A nanobody against a Chloroflexota ribonuclease P protein

The starting design was a nanobody that lay across a helix, several strands and the nearby loops of the ribonuclease P protein component from Chloroflexota. The structures and binding effects described here may be plausible, but all were computed and none measured. Residues are numbered sequentially along each chain, without an antibody numbering scheme.

Target: MSIQRIGREQRLRLKSDFENLRDQGKSRSNTFLVVRTVPNGLKHSRYGFIVSKRTSPLAVNRNRIKRILRDVISRIPLREERDILFIARKSALNATHAELLNATWHLCNKLELLHADGRETTTSKLR

Starting nanobody: QVQLVESGGGLVQAGGSLRLSCAASRRASMFFSMAWFRQAPGKEREFVAKISIMADETTYGDSVKGRFTISRDKGKNTVYLQMDSLKPEDTAVYYCAADSHYSDSTSESAFDYWGQGTQVTVSS

Backbone model:
Amino acid sequence: MSIQRIGREQRLRLKSDFENLRDQGKSRSNTFLVVRTVPNGLKHSRYGFIVSKRTSPLAVNRNRIKRILRDVISRIPLREERDILFIARKSALNATHAELLNATWHLCNKLELLHADGRETTTSKLR
Amino acid sequence: QVQLVESGGGLVQAGGSLRLSCAASRRASMFFSMAWFRQAPGKEREFVAKISIMADETTYGDSVKGRFTISRDKGKNTVYLQMDSLKPEDTAVYYCAADSHYSDSTSESAFDYWGQGTQVTVSS
């Protein structure tokens, strides 16, 4: 019965969005991927995913990795008001879902992209 | 069209230093990396150094590691190559390159845009 949840996700598409990430953003990376981010001045976050033909020439492999990364970020409590770019490296082609989840979570934490939930645990004693 | 323009080449004594610069137009395609390659007479073009703009990472060829430093101006399409402890073997034409597609490769085929080169000559 309740099958909707067809909300449209804001996606990074404009050349100027990527130029702003390049010029003003900061990044962290590991073996599997790069995460780059910049404040966007909006009320919501926007996401971009890059898997280059240089990483894999086969579109099916690039699309598979993008699908895995979209699922991975859906499991991470990401904050709002950020443009966030995820770039897959060659090692991501052979990574498991768990490896990509852990790697993405770690990088997002280093970039302070996690929702405030994790930042308030010790100061919110019972009242 | 994207233009990459190198400068800073010249003649220097062994043990000396030079700093190369490469500037790109502001209307260039989005660059993921910028790099330096070099070619000595009779040799193949050799990877020297790469800076990944999107990853904030640098990579060096084995023959220059520890002697050369690649850097960039944040917010600009300008990259530099500081070359210290120069040797006669560093004599070459140095080329600036850039890619418009993300790649971890240091192969020249990974780069879409190339400058015309600047000569560096190291005398003994």

In CDR1, Met30 and Phe32 rested against the target's Phe18 and Ile50. In CDR2, Met54 lay among the target's Arg22, Arg36 and Ile87, while Asp56 and Glu57 formed salt bridges with its Arg36 and Arg89, respectively. CDR3 set Tyr102 against the target's Ile87, and paired Asp104 with its Arg89 and Asp112 with its Arg54. Each mutant was made from, and compared with, the best design at that point, called the working design.

Tyr102Phe, in CDR3, was predicted to boost binding and was carried forward. The ring gave up its hydrogen bond to the target's Arg89, but kept its contact with Ile87 and its backbone hydrogen bond to Ser52, and now reached Val34 too. A wholly nonpolar ring probably suited these greasy strand residues.

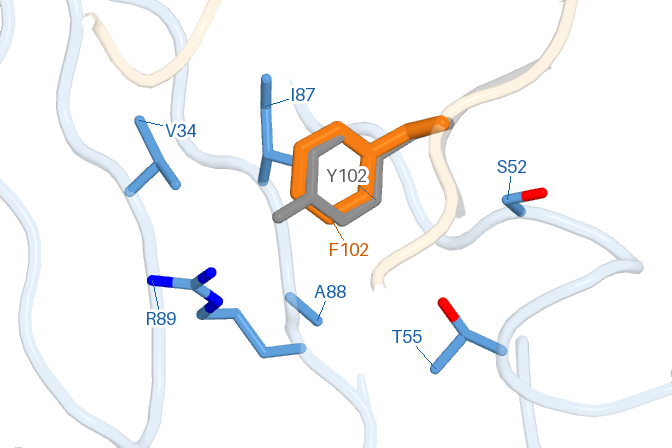
Tyr102Phe near the target's Val34, Ser52, Ile87 and Arg89, with the old side chain gray, the new one orange and target residues blue. These views use one predicted model apiece and draw its polar contacts as dashes; a bond that most other predictions lack is treated as absent in the text.

With Met54Leu and Glu57Pro together in CDR2, predicted binding was sharply reduced. The mutant could not be placed reliably on the target. Proline could replace neither Glu57's salt bridge to the target's Arg89 nor its hydrogen bond to the target's Ser29, though the leucine may also have contributed.

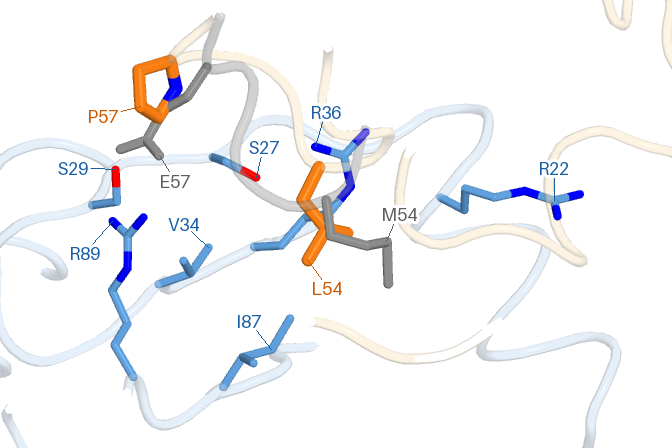
Met54Leu and Glu57Pro laid onto the earlier pose, with the target's Arg22, Ser29, Arg36, Ile87 and Arg89.

His101Phe, in CDR3, had a negative predicted effect. Either ring leaned on the target's Arg54, but a backbone hydrogen bond between the binder's Ser29 and the target's Arg22 disappeared. Histidine's polarity may have been better suited to an arginine neighbour, although the local contacts did not explain the difference.

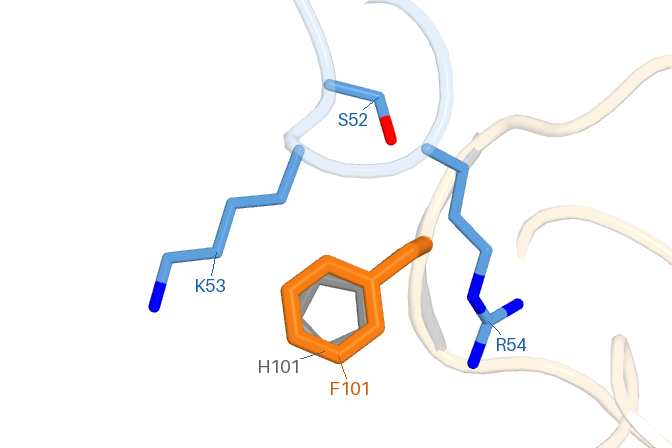
His101Phe beside the target's Ser52, Lys53 and Arg54.

Combining Glu57Ser, Phe102Ile and Asp112Val made the modelled interface deteriorate badly. No dependable binding arrangement emerged. The mutant lacked the acids that had paired with the target's Arg89 and Arg54, as well as the ring over Val34 and Ile87, and these losses could not be weighed separately.

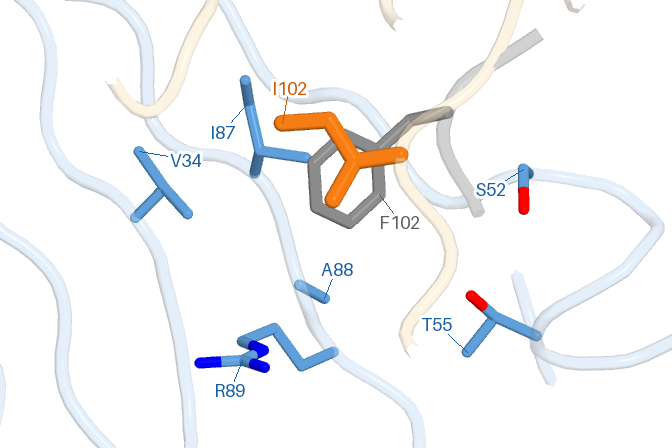
Phe102Ile with the target's Val34, Ser52, Ile87 and Arg89.

Ser109Pro, in CDR3, left predicted binding essentially unchanged and was not kept. Serine and proline both merely grazed the target's Arg54, so this peripheral position probably had little to offer. A new contact between the binder's Phe102 and the target's Arg89 brought no evident benefit.

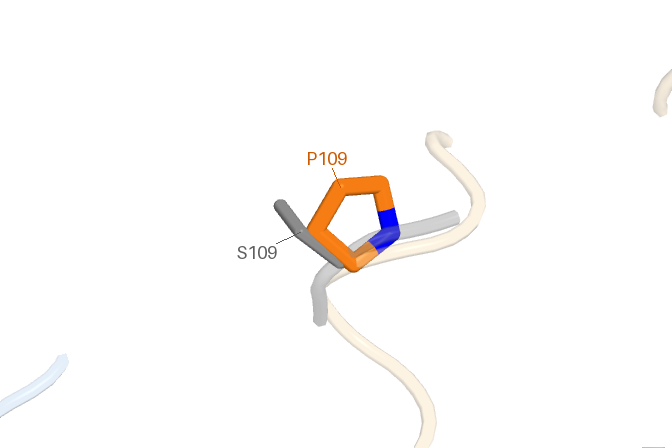
Ser109Pro, with no target residue close enough to be drawn.

Glu57His was predicted to diminish binding greatly. Where glutamate had held the target's Ser29 and Arg89, histidine made no lasting contact. This single mutation suggested that the carboxylate was an anchor, which a mostly neutral ring could not replace. Its loss may also have hurt the earlier mutants altered at this position.

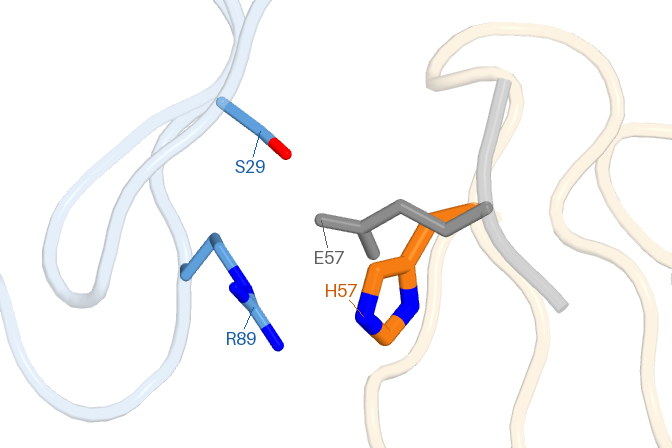
Glu57His with the target's Ser29 and Arg89.

The predicted effect of Asp56Tyr with Glu57Thr was strongly negative. The nanobody's position on the target became uncertain. Asp56 had formed a salt bridge with the target's Arg36 and a hydrogen bond to the backbone of its Ser27, so CDR2 had now lost both acids. Removing Glu57 might have been enough, leaving the cost of the tyrosine unknown.

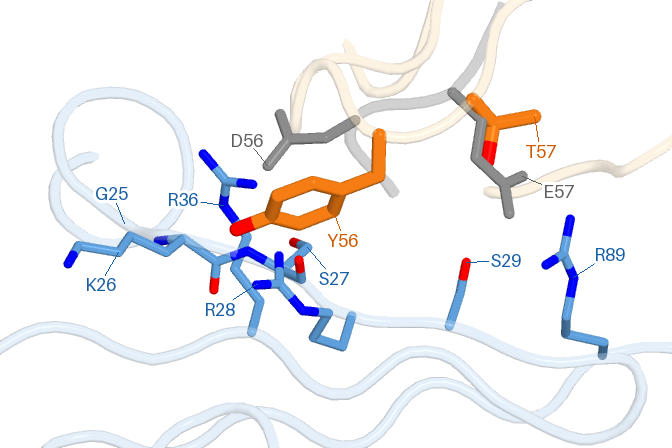
Asp56Tyr and Glu57Thr laid onto the earlier pose, with the target's Ser27, Ser29, Arg36 and Arg89.

For Ala55Gly, Asp104Tyr and Ala110Asn together, predicted binding was greatly reduced. Again there was no trustworthy placement. Glycine removed the methyl group that had touched the target's Val34, and tyrosine removed a charge partner of Arg89. Ala110 had bonded to the target's Arg54 through the backbone, which asparagine could in principle still do, but no one mutation could be blamed.

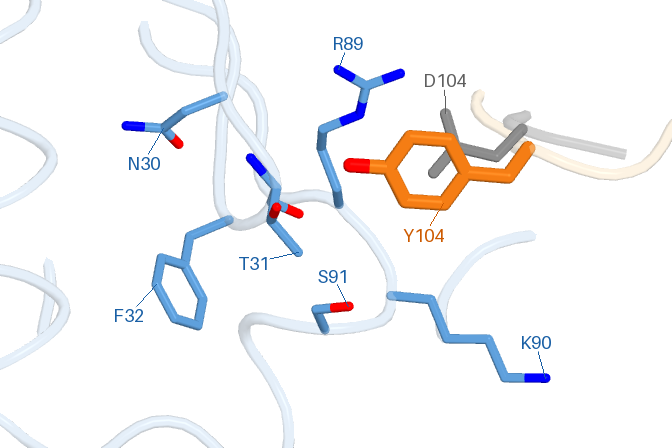
Asp104Tyr laid onto the earlier pose, near the target's Asn30, Arg89 and Lys90.

Ala55Pro alone, in CDR2, caused the modelled interface to deteriorate severely. Alanine had sat against the target's Val34, whereas the proline mutant found no convincing fit. Proline restricts the backbone and lacks an amide hydrogen, either of which could have disturbed a loop lying so close to the target's strands.

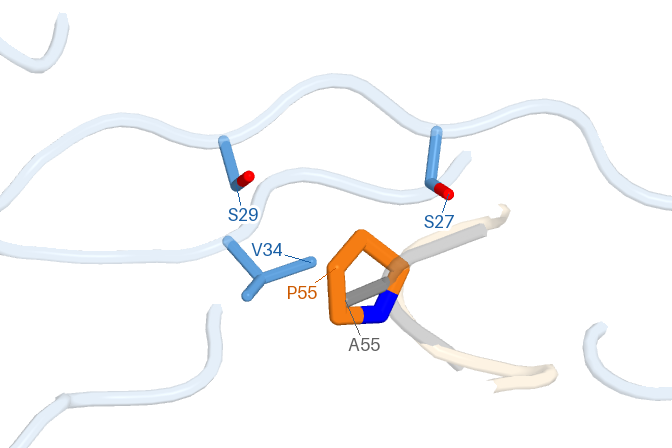
Ala55Pro with the target's Ser27, Ser29 and Val34.

With Ser103Thr in CDR3, predicted binding was about the same, and serine stayed. Both side chains lay against the target's Arg54. Elsewhere, the binder gained contacts with the helix at Glu19 and Arg22 but lost hydrogen bonds to Arg36 and Ser27 of the target, changes that may have cancelled out.

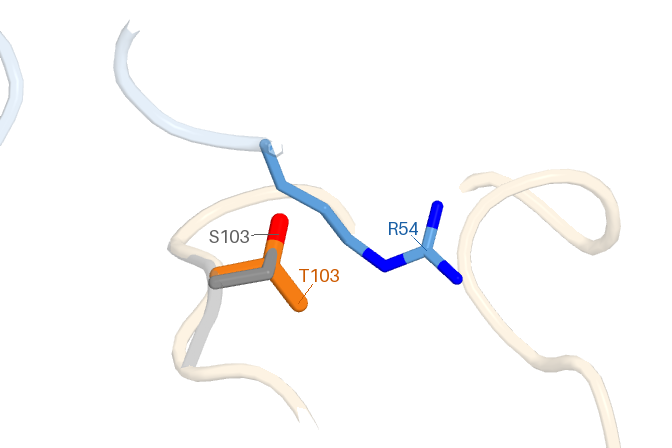
Ser103Thr beside the target's Arg54.

Phe32Leu in CDR1, paired with Ala55Ser, was predicted to diminish binding steeply. The complex could not be modelled with any certainty. Leucine offered the target's Ile50 less surface than the ring had, and serine brought a hydroxyl to the nonpolar Val34. Either could have been responsible.

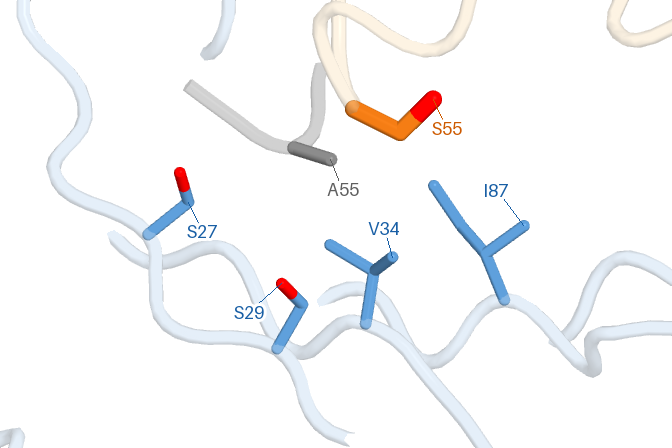
Ala55Ser with the target's Ser27, Ser29, Val34 and Ile87.

Met54Phe with Ala110Asp improved the modelled interface, and both entered the working design. Phe54 kept methionine's contacts with the target's Arg22, Arg36 and Ile87 and extended to Leu85, while its backbone still bonded to Ser27 and Arg36. The ring plausibly filled this hollow more completely. Asp110 retained the backbone hydrogen bond to the target's Arg54 and also nestled against it, and the binder's Asp99 gained a salt bridge to that arginine. The credit could not be divided between the mutations.

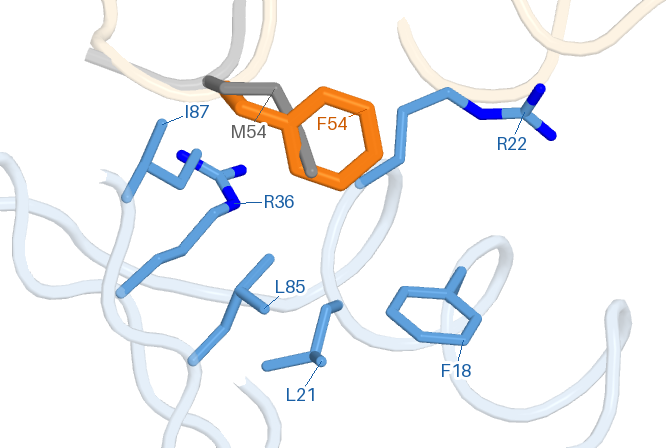
Met54Phe among the target's Phe18, Arg22, Arg36, Leu85 and Ile87.

Predicted binding was reduced by Asp110Trp. Tryptophan made the same kinds of contact with the target's Arg54, so no lost interaction accounted for the result. A small acid may simply have suited these positively charged surroundings better than a bulky ring.

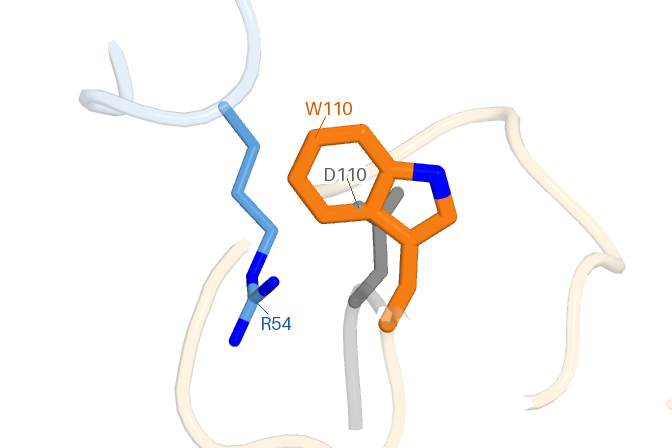
Asp110Trp beside the target's Arg54.

Phe54Ile also had a negative predicted effect. Isoleucine reached the same target residues and preserved the backbone hydrogen bonds, while the framework traded one hydrogen bond to the target's Arg22 for another. The contacts gave no clear explanation, but a flat ring may have fitted between the arginines better than a branched chain.

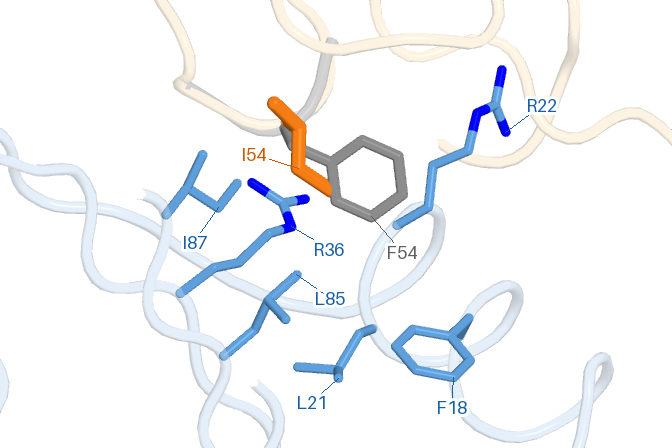
Phe54Ile among the target's Arg22, Arg36, Leu85 and Ile87.

Met30Val and Phe31Leu in CDR1, together with Ile53Leu in CDR2, were predicted to boost binding, and all were retained. Along the target's helix, Val30 kept Phe18, let go of Glu19 and Arg22, and picked up Lys15. Leu31 just brushed Arg22, where phenylalanine had made no stable contact, and Leu53 lay against that arginine as isoleucine had. The binder's Arg27 gained a backbone hydrogen bond to the target's Lys15, and Phe54 now reached Phe18. Together the mutations seemed to seat the nanobody better against the helix.

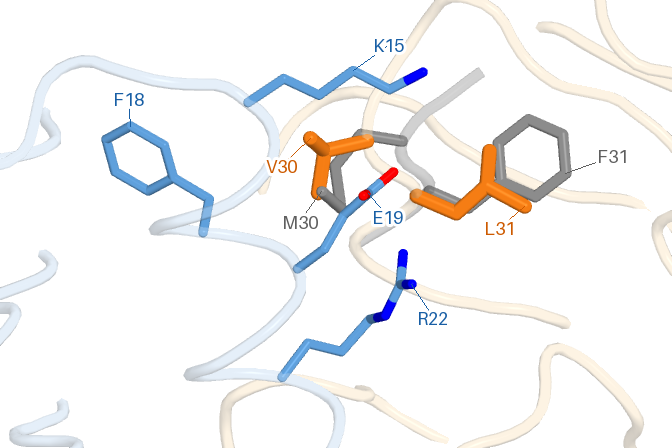
Met30Val and Phe31Leu with the target's Lys15, Phe18, Glu19 and Arg22.

With Phe54Trp, the modelled interface deteriorated drastically. Tryptophan still touched the target's Phe18, Arg22 and Leu85, but no longer packed against Arg36 or Ile87, and the backbone hydrogen bond to Ser27 was gone. The binder's Arg27, Val30 and Leu53 also lost contacts with the helix. The larger ring probably overfilled the hollow and displaced its neighbours.

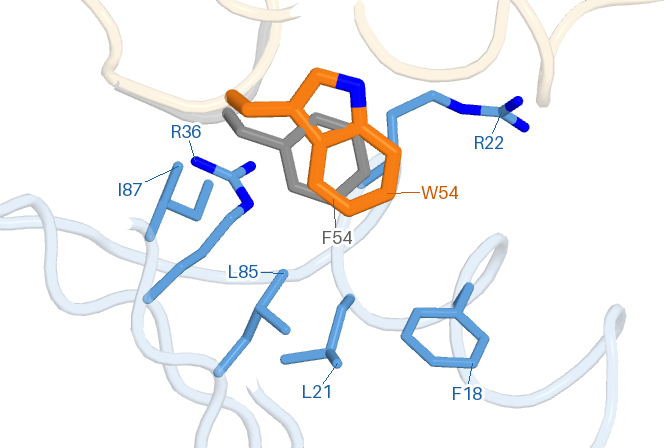
Phe54Trp among the target's Phe18, Arg22, Arg36, Leu85 and Ile87.

Ser29Gln in CDR1, with Ser103Asp and Asp110Glu in CDR3, was predicted to diminish binding. Gln29, like serine, only skimmed the target's Lys15, while Asp103 and Glu110 each added a salt bridge to its Arg54. That arginine already had acidic partners, so crowding more charge around it may have cost more than it returned, though the mutations were not tried separately.

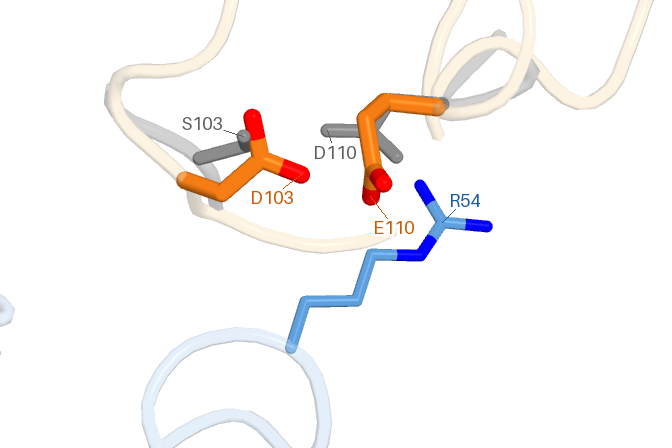
Asp110Glu and Ser103Asp around the target's Arg54.

The best design overall carried Met30Val, Phe31Leu, Ile53Leu, Met54Phe, Tyr102Phe and Ala110Asp. Its predicted binding was greatly improved over the start, and its interface was modelled with confidence.

Final nanobody: QVQLVESGGGLVQAGGSLRLSCAASRRASVLFSMAWFRQAPGKEREFVAKISLFADETTYGDSVKGRFTISRDKGKNTVYLQMDSLKPEDTAVYYCAADSHFSDSTSESDFDYWGQGTQVTVSS

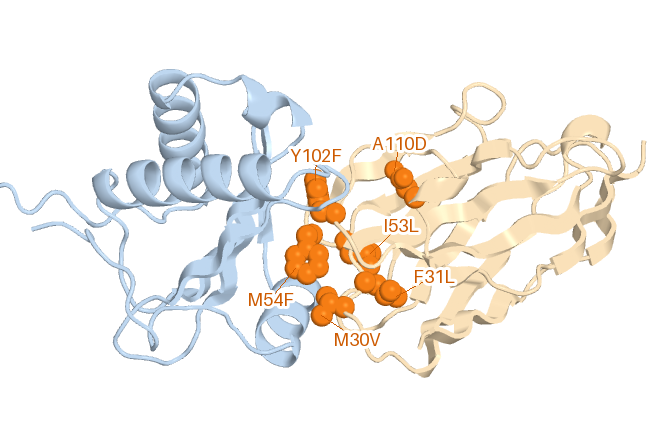
The whole final complex, with the target pale blue, the binder pale orange and the side chains that differ from the start as orange spheres.

Against this target, the predictions favored nonpolar packing flanked by well-placed acids. Phenylalanine was preferred at binder position 54, in the hollow formed by the target's Phe18, Arg22, Arg36, Leu85 and Ile87, and at position 102, over its Val34 and Ile87. Glu57, facing the target's Ser29 and Arg89, was the best-supported charged anchor, and the small Ala55 held throughout. Asp56, Asp104 and Asp112 paired with the target's Arg36, Arg89 and Arg54, and Phe32 covered its Ile50, though none was tested alone. Aliphatic side chains at binder positions 30, 31 and 53 were favored as a group beside the helix, as were His101 and Asp110 beside the target's Arg54. The predictions argued against losing the acid at 57, proline at 55, isoleucine or tryptophan at 54, phenylalanine at 101 and tryptophan at 110, and gave no support to piling further salt bridges onto the target's Arg54.